A glutamate sits on one of the strands of our target, a DUF2190 family protein, offering its negative charge and hydrogen-bonding groups to the CDR2 loop of a nanobody. From that starting complex, each candidate below adds one or two mutations to the template, the best design so far, and is compared with it. The structures are computed, and every verdict on binding comes from scoring those models, with no experiment behind it.

Target sequence: MAKNYVEDGNVLTLIAPAGGVKSGVPAVIGDLVVVPLVDAAEGEPFAGKTGGVWSLPAAAGLTQGAKCSVLNGELVAAATADSVAFGKITEPTVDGFASAMLIQQ

Starting nanobody: QVQLVESGGGLVQAGGSLRLSCAASGFAYWINALAWFRRAPGKEREFVAAIMWVSENTYYADSVKGRFTISRDHAKNTVSLQMNSLRPEDTAVYYCAAMSLGFGRTFRDDRVYYWGQGTRVTVSA

Predicted starting complex, target first:
């Protein structure tokens, strides 16, 4: 039996950074990108999803299958300045929203 | 800390125009929208217009579409609301608001994290 197994890692308990986190708005915790399941103030623990498909505000022109990043809670094209890699687009941008699968790098 | 400072309110005749400004600073990076809400005497605060901080996608309440335009000046970190063809029913205190748009794709005041102090707009008949 592997005695060093902890958990599946689909949902992590993390500490909210400066300014806190908000439910459904992607948060960057060091090199992790997670989607919080609850609101949390700075320094408080919160549950964050490490994967899944999320409907988010998005830049125009994001297409199914493309790499995407997140900047200030919005999906943007990969390599957008100051953005963090999020994952891949599953549904293209329509009316300012797209769907993307969160994929840790 | 997020700071929102409104300006540009005043008294104007029906059919006239005003431009409101909101100077914004101190954002946590997960705030993705700035919006204008208004409260008329005896009424609840209602959504007017919003702009997404990065994409600059804009959204308007039906009552102001075609008359109001929200815009952002990246260099000054300001958001403006140009209000044209003003009507007496536009009389209200107008609030700048910092929020995150995500769930439900609705602009409700309970999704606002920070409010400005408000600026009064009076439209006389």
């Amino acid at each position: 039996m592997a005695k060093n197994y902890v958990e599946d890692g689909n949902v992590l308990t993390l500490i909210a950074p400066a300014g806190g986190v908000k439910s459904g708005v992607p948060a960057v915790i060091g090199d992790l990108v997670v989607v919080p399941l609850v609101d949390a103030a700075e320094g408080e623990p919160f549950a964050g999803k490490t994967g899944g498909v999320w409907s988010l505000p998005a830049a125009a022109g994001l297409t199914q299958g493309a790499k995407c990043s997140v900047l200030n809670g919005e999906l943007v094209a990969a390599a957008t300045a100051d953005s963090v890699a999020f994952g891949k687009i599953t549904e293209p941008t329509v009316d300012g929203f797209a769907s993307a699968m969160l994929i840790q790098q | 800390q997020v700071q929102l400072v409104e300006s540009g309110g005043g008294l104007v005749q029906a059919g006239g125009s005003l431009r409101l400004s909101c100077a914004a600073s101190g954002f946590a990076y997960w705030i993705n929208a700035l919006a204008w809400f208004r409260r008329a005497p005896g009424k609840e605060r209602e959504f007017v217009a919003a702009i997404m901080w990065v994409s600059e996608n804009t959204y308007y309440a039906d009552s102001v579409k075609g008359r109001f335009t929200i815009s952002r000046d990246h260099a000054k970190n300001t958001v403006s609301l140009q209000m044209n063809s003003l009507r007496p029913e536009d009389t209200a205190v107008y609030y700048c608001a910092a929020m995150s748009l995500g769930f439900g794709r609705t602009f409700r005041d309970d999704r606002v994290y920070y409010w400005g102090q408000g600026t009064r707009v009076t439209v006389s008949a």

Numbering runs sequentially along each chain, without an antibody scheme, so the glutamate is Glu74. At the start, the nanobody's CDR1 lies against target residues including Lys22 and Ala27, while CDR3 reaches Lys22, Pro57 and Phe97.

## Candidate 1: W53V and F103W

Combining W53V in CDR2 with F103W in CDR3 is predicted to improve binding. Binder residue 53 hydrogen-bonds to target Glu74 through its backbone, so valine keeps the bond despite its smaller side chain. Binder Phe103 has no stable contact, whereas the larger tryptophan reaches target Gly24.

Elsewhere, binder Tyr59 gains a hydrogen bond to the backbone of target Asp95, and binder Trp30 leaves target Gly19. Neither mutation can take the credit alone, and both enter the template.

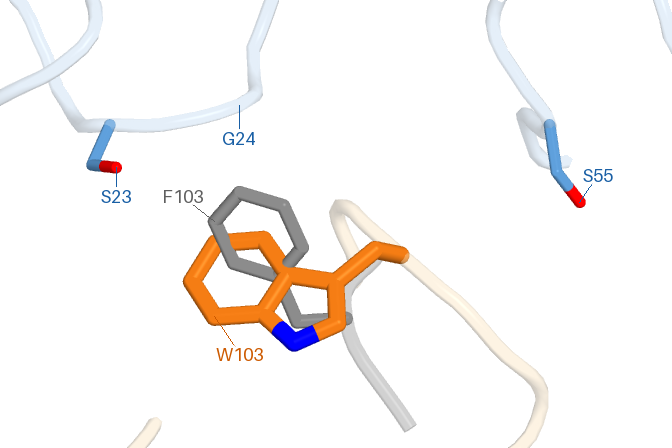
F103W is shown with the old side chain in gray, the new one in orange, and target Ser23, Gly24 and Ser55 in blue. Each close-up shows one of several predicted models, with close polar atoms joined by dashes; the description keeps to bonds found in a majority of the models.

## Candidate 2: Y59N

With Y59N in CDR2, the design ranks worse. The tyrosine's hydrogen bond to the backbone of target Asp95 disappears, and asparagine finds no lasting partner. An amide can form hydrogen bonds too, but this one is probably too short to span the gap. The template keeps Tyr59.

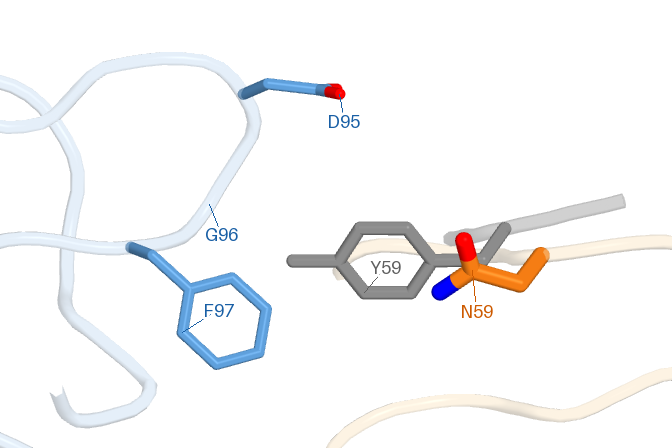
Y59N is shown beside target Asp95, Gly96 and Phe97.

## Candidate 3: N57W

N57W, also in CDR2, improves the modelled interface. Like the asparagine, tryptophan hydrogen-bonds to the backbone of target Ala58, but it also rests against Ala60, Thr93, Asp95 and Gly96. The likely advantage is that its indole combines a hydrogen-bond donor with a surface broad enough to bridge two target loops. Trp57 joins the template.

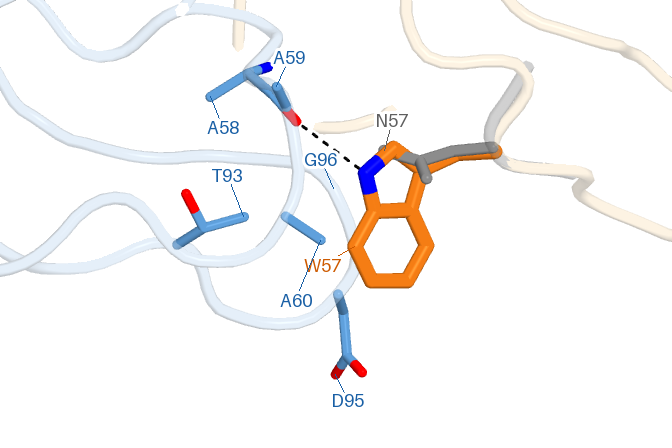
N57W appears among target Ala58, Ala59, Ala60, Thr93, Asp95 and Gly96.

## Candidate 4: V54M and W103H

The candidate carrying V54M in CDR2 and W103H in CDR3 is inferior by the score. Methionine retains valine's contacts with target Leu71 and Glu74 and adds Asn72. Histidine gives up the tryptophan's contact with target Gly24 and only grazes target Ser55. The cost could lie in the smaller ring, in methionine's flexibility, or in both, and neither mutation is kept.

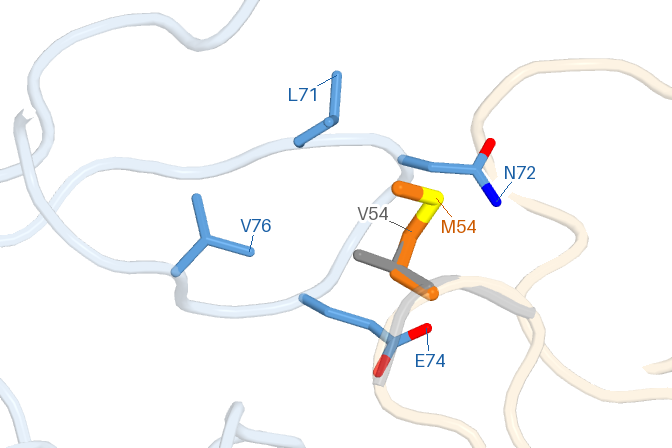
V54M is drawn with target Leu71, Asn72, Glu74 and Val76.

## Candidate 5: M52E

M52E in CDR2 is predicted to impair binding severely. Methionine lies against target Pro57 and Glu74. Glutamate still meets the proline, but brings its negative charge close to that of Glu74. Repulsion is the likely explanation, and a new contact between binder Tyr59 and target Phe97 does not make up for it. Met52 stays.

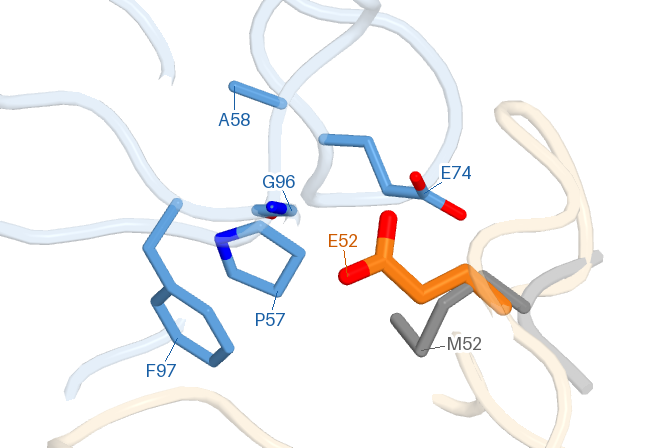
M52E is shown near target Pro57, Glu74 and Phe97.

## Candidate 6: S100I and L101F

Together, the CDR3 mutations S100I and L101F make a design that is superior by the score. Where serine only brushes target Val25, isoleucine sits against both Val25 and Lys22. That plausibly suits this patch, since lysine has a long hydrocarbon stem below its charged tip. Binder Phe101 keeps leucine's contact with target Phe97, now between aromatic residues, but loses Pro57.

Binder Arg105 also gains a hydrogen bond to target Ser55, while binder Trp57 leaves target Thr93 and binder Tyr59 loses its bond to target Asp95. Both mutations enter the template, their separate contributions unresolved.

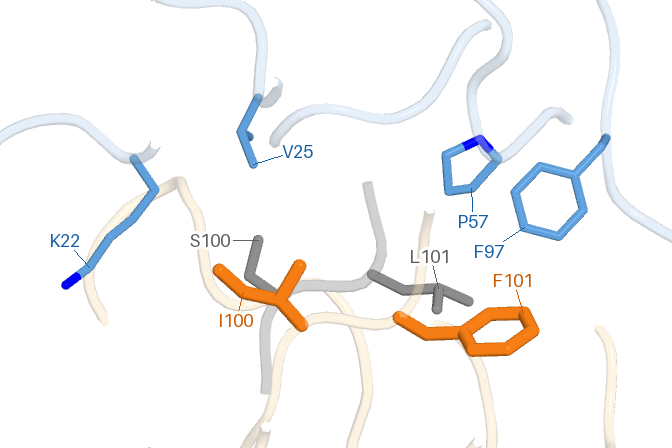
S100I and L101F appear with target Lys22, Val25, Pro57 and Phe97.

## Candidate 7: Y29S and I100A

When Y29S in CDR1 is paired with I100A in CDR3, the modelled interface deteriorates. In the current template, Tyr29 covers target Val25, Pro26 and Ala27 and hydrogen-bonds to the Val25 backbone. Serine makes only faint contact, with target Asn72 and Gly73. Binder Ala100 still reaches target Lys22 but misses Val25, and binder Trp30 loses target Val21.

Both mutations uncover a largely nonpolar patch, which probably outweighs the contacts gained by binder Tyr59, Trp103 and Arg111. The template is unchanged.

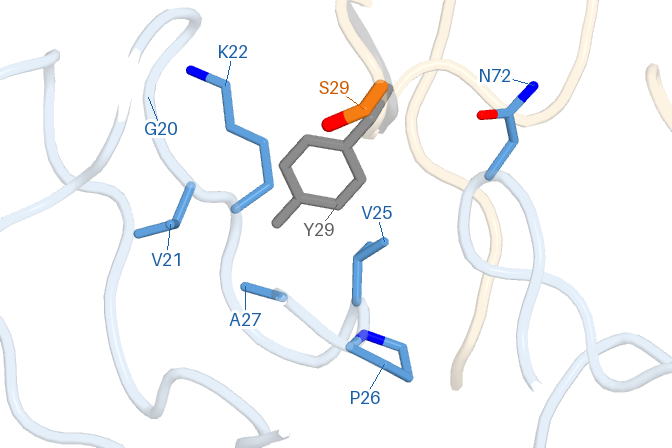
Y29S is shown with target residues including Val25, Pro26, Ala27 and Asn72.

## Candidate 8: Y113L

Y113L in CDR3 ranks far worse and is dropped. Tyrosine rests against target Lys22, which leucine hardly reaches, suggesting that a flat aromatic ring is the better partner for this lysine. The change also extends to CDR1: binder Tyr29 loses its bond to target Val25 and its contact with Pro26, although binder Trp30 gains a hydrogen bond to the backbone of target Gly20.

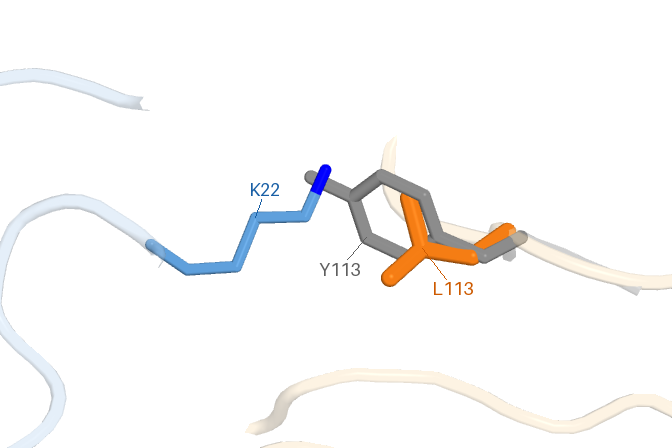
Y113L is drawn next to target Lys22.

## Candidate 9: Y59N

Y59N, now made in the template carrying Trp57, Ile100 and Phe101, is far inferior by the score. Here the tyrosine only skims target Asp95 and Gly96, so asparagine's lack of contact seems a small loss.

However, binder Trp57 loses its bond to target Ala58 and its contact with Ala60, and binder Arg105 loses its bond to target Ser55, while binder Tyr29 picks up target Asn72. Tyr59, which stays, may matter by holding nearby side chains in place.

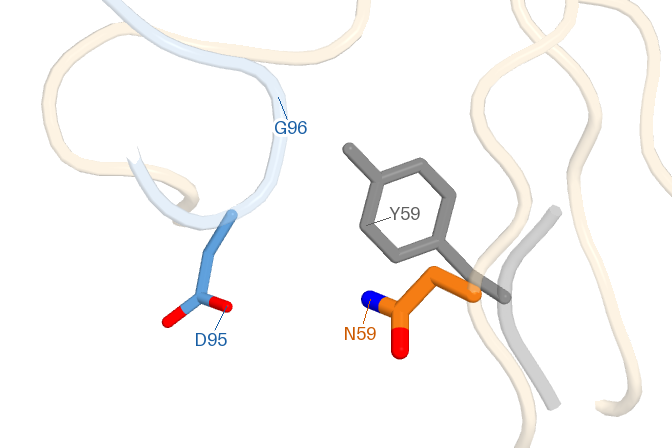
Y59N appears beside target Asp95 and Gly96.

## Candidate 10: V53I and Y59R

The CDR2 pair V53I and Y59R is predicted to impair binding. Isoleucine, like valine, makes only glancing contact with target Asn72 and Glu74. Arginine forms a hydrogen bond to the backbone of target Asp95 that the template's tyrosine lacks. These contacts do not explain the decline, and the pair is set aside.

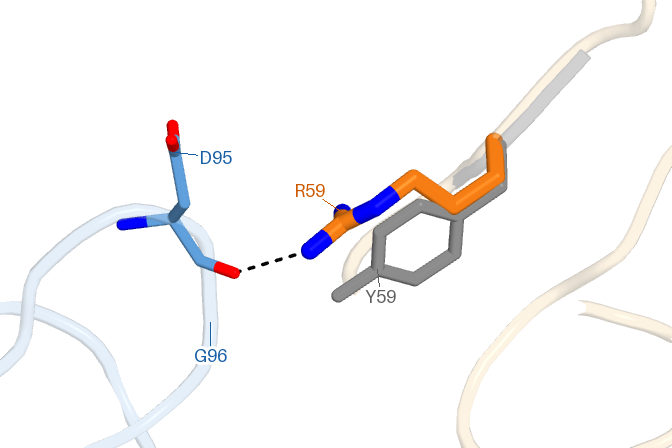
Y59R is shown with target Asp95 and Gly96.

## Candidate 11: F101L and Y113D

With F101L and Y113D in CDR3, the modelled interface deteriorates sharply. Leucine still contacts target Phe97, and aspartate replaces tyrosine's packing against target Lys22 with a salt bridge. Among other shifts, binder Trp30 loses its bond to target Gly19, and binder Arg105 trades target Ser55 for the backbone of Val94.

Charged groups must shed water to pair up, so a salt bridge may be poor compensation for a lost ring, though F101L could share the blame. Neither mutation is carried forward.

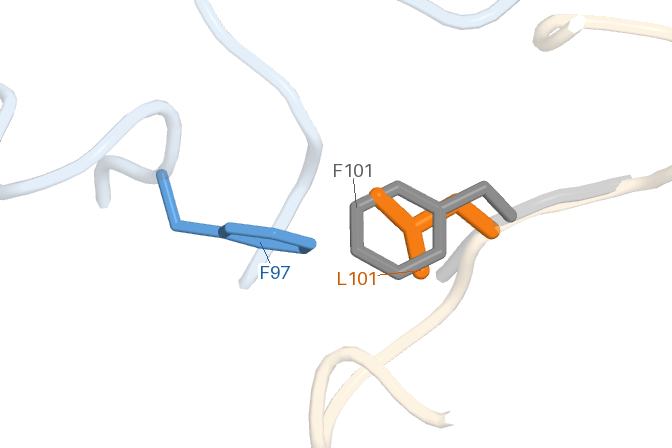
F101L is drawn beside target Phe97.

## Candidate 12: V53H and R105M

V53H in CDR2 plus R105M in CDR3 ranks worse. Histidine remains as marginal as valine beside target Asn72 and Glu74. Methionine loses both the arginine's hydrogen bond to target Ser55 and its contact with Phe97. That makes R105M the likelier cause, although it is not tested alone. The template keeps Val53 and Arg105.

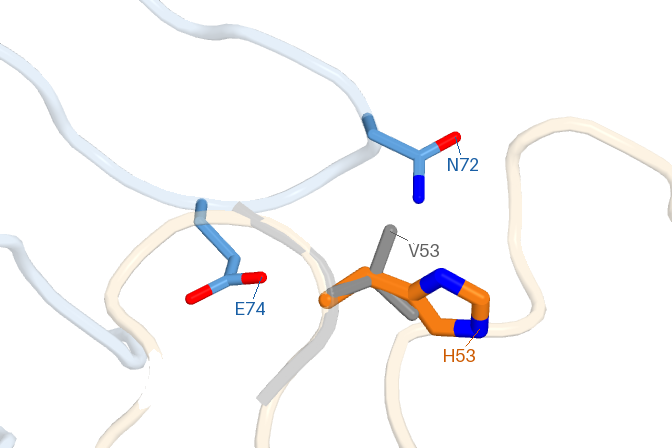
V53H appears with target Asn72 and Glu74.

## Candidate 13: V54E and S55M

Introducing V54E and S55M into CDR2 is predicted to impair binding greatly. In the template, Val54 contacts target Leu71 and Glu74, and binder Ser55 contacts target Ala59. Both hydrogen-bond to Glu74 through their backbones, as does the serine hydroxyl.

The mutant cannot be placed reliably on the target, so its contacts are unknown. Adding an acid near Glu74 while removing a hydrogen-bond donor is a plausible cause, and the pair is discarded.

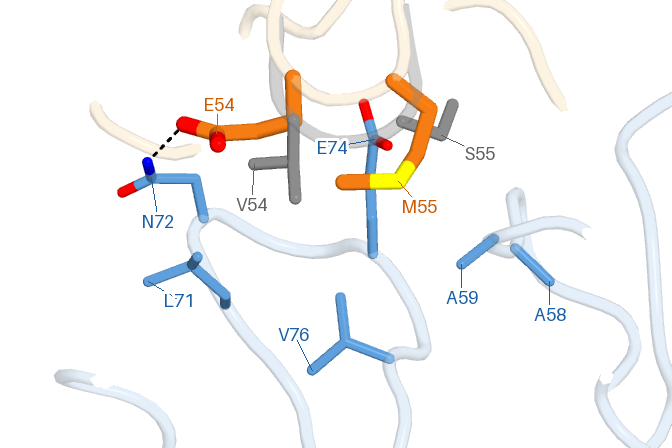
V54E and S55M are shown with target residues including Ala59, Leu71 and Glu74.

## Candidate 14: I100V and Y113W

The CDR3 combination of I100V and Y113W is inferior by the score. Valine, one carbon smaller than isoleucine, loses target Lys22 and scarcely meets Val25. Tryptophan maintains the tyrosine's contact with Lys22. Reduced packing at binder position 100 is the visible loss, but the bulkier ring may carry its own cost. The template stands.

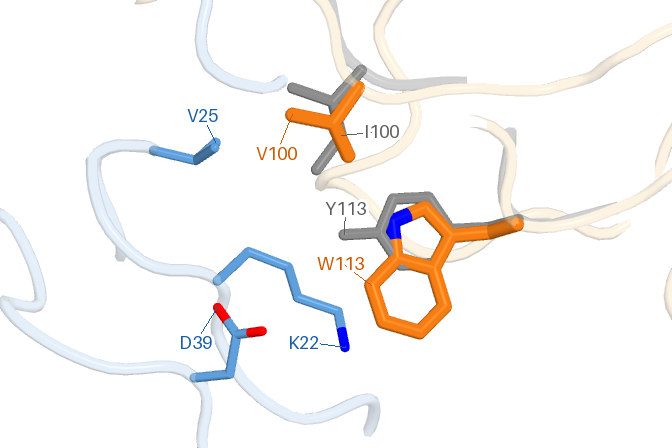
I100V and Y113W are drawn with target Lys22, Val25 and Asp39.

## Candidate 15: Y59L

Y59L in CDR2 ranks far worse. Leucine loses the tyrosine's light touch on target Asp95 and Gly96. As in candidate 9, binder Trp57 lets go of target Ala58 and Ala60, and this time binder Ile100 also loses target Val25.

New links from binder Arg108 to target Ser23 and Asp39 do not compensate. Hydrophobicity alone appears unable to reproduce the supporting role of Tyr59, which is retained.

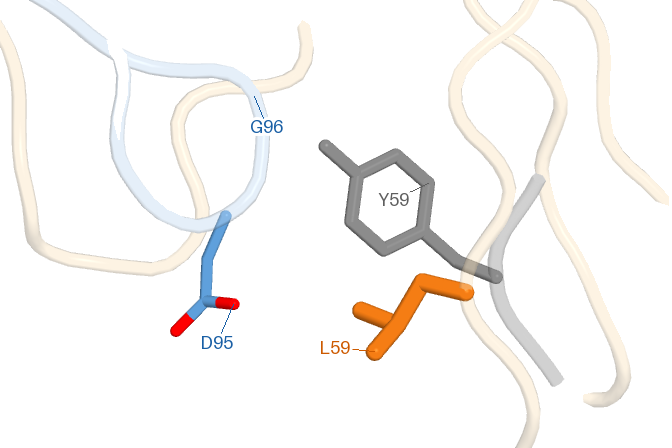
Y59L is shown near target Asp95 and Gly96.

## Candidate 16: V54N and I100T

After V54N in CDR2 and I100T in CDR3, the modelled interface deteriorates. Asparagine preserves valine's contacts and adds hydrogen bonds to target Glu74 and the Leu71 backbone. Threonine loses target Lys22 and only grazes Val25, while binder Trp30 leaves target Val21. The lost packing may outweigh the new bonds, or those bonds may merely replace ones made with water. Neither mutation is kept.

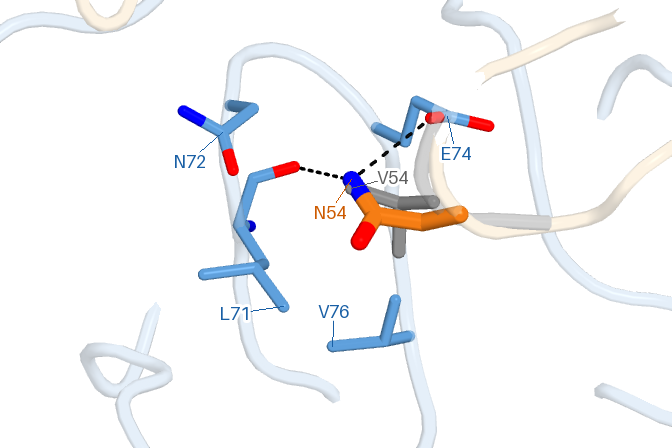
V54N appears with target Leu71, Asn72, Glu74 and Val76.

## The final design

The best design overall is candidate 6, which carries W53V, N57W, S100I, L101F and F103W. It ranks far better than the start, and its interface is predicted with confidence.

Final sequence: QVQLVESGGGLVQAGGSLRLSCAASGFAYWINALAWFRRAPGKEREFVAAIMVVSEWTYYADSVKGRFTISRDHAKNTVSLQMNSLRPEDTAVYYCAAMIFGWGRTFRDDRVYYWGQGTRVTVSA

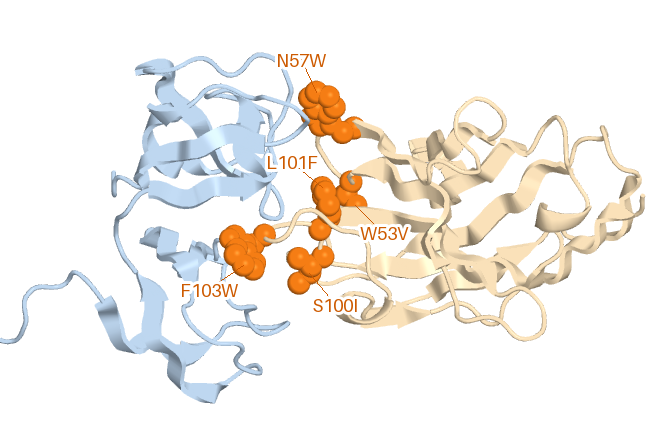
The whole final complex shows the target in pale blue and the binder in pale orange, with side chains that differ from the start as orange spheres.

## What this target wants

Around target Glu74, the predictions favor uncharged binder residues: Met52 and Val54 for packing, with hydrogen bonds from the CDR2 backbone and the Ser55 hydroxyl. They also favor a broad ring that can donate a hydrogen bond at binder position 57, where tryptophan gives the only gain traced to a single mutation. Binder position 59 does best as tyrosine, despite making little direct contact.

Across the target patch from Val21 to Ala27, the models prefer substantial hydrophobic and aromatic side chains: binder Tyr29, Trp30, Ile100 and Tyr113. At target Phe97, they favor binder Phe101 and Arg105, the latter also bonding to target Ser55. The evidence for positions 29, 54, 55, 100, 101 and 105 comes from paired mutations, and that for Trp30 from contacts alone.

The predictions argue against acids near target Glu74, smaller side chains at binder positions 29 and 100, and replacing either Tyr59 or Tyr113. An added hydrogen bond or salt bridge is no guarantee of a better rank, especially when packing is lost along with it.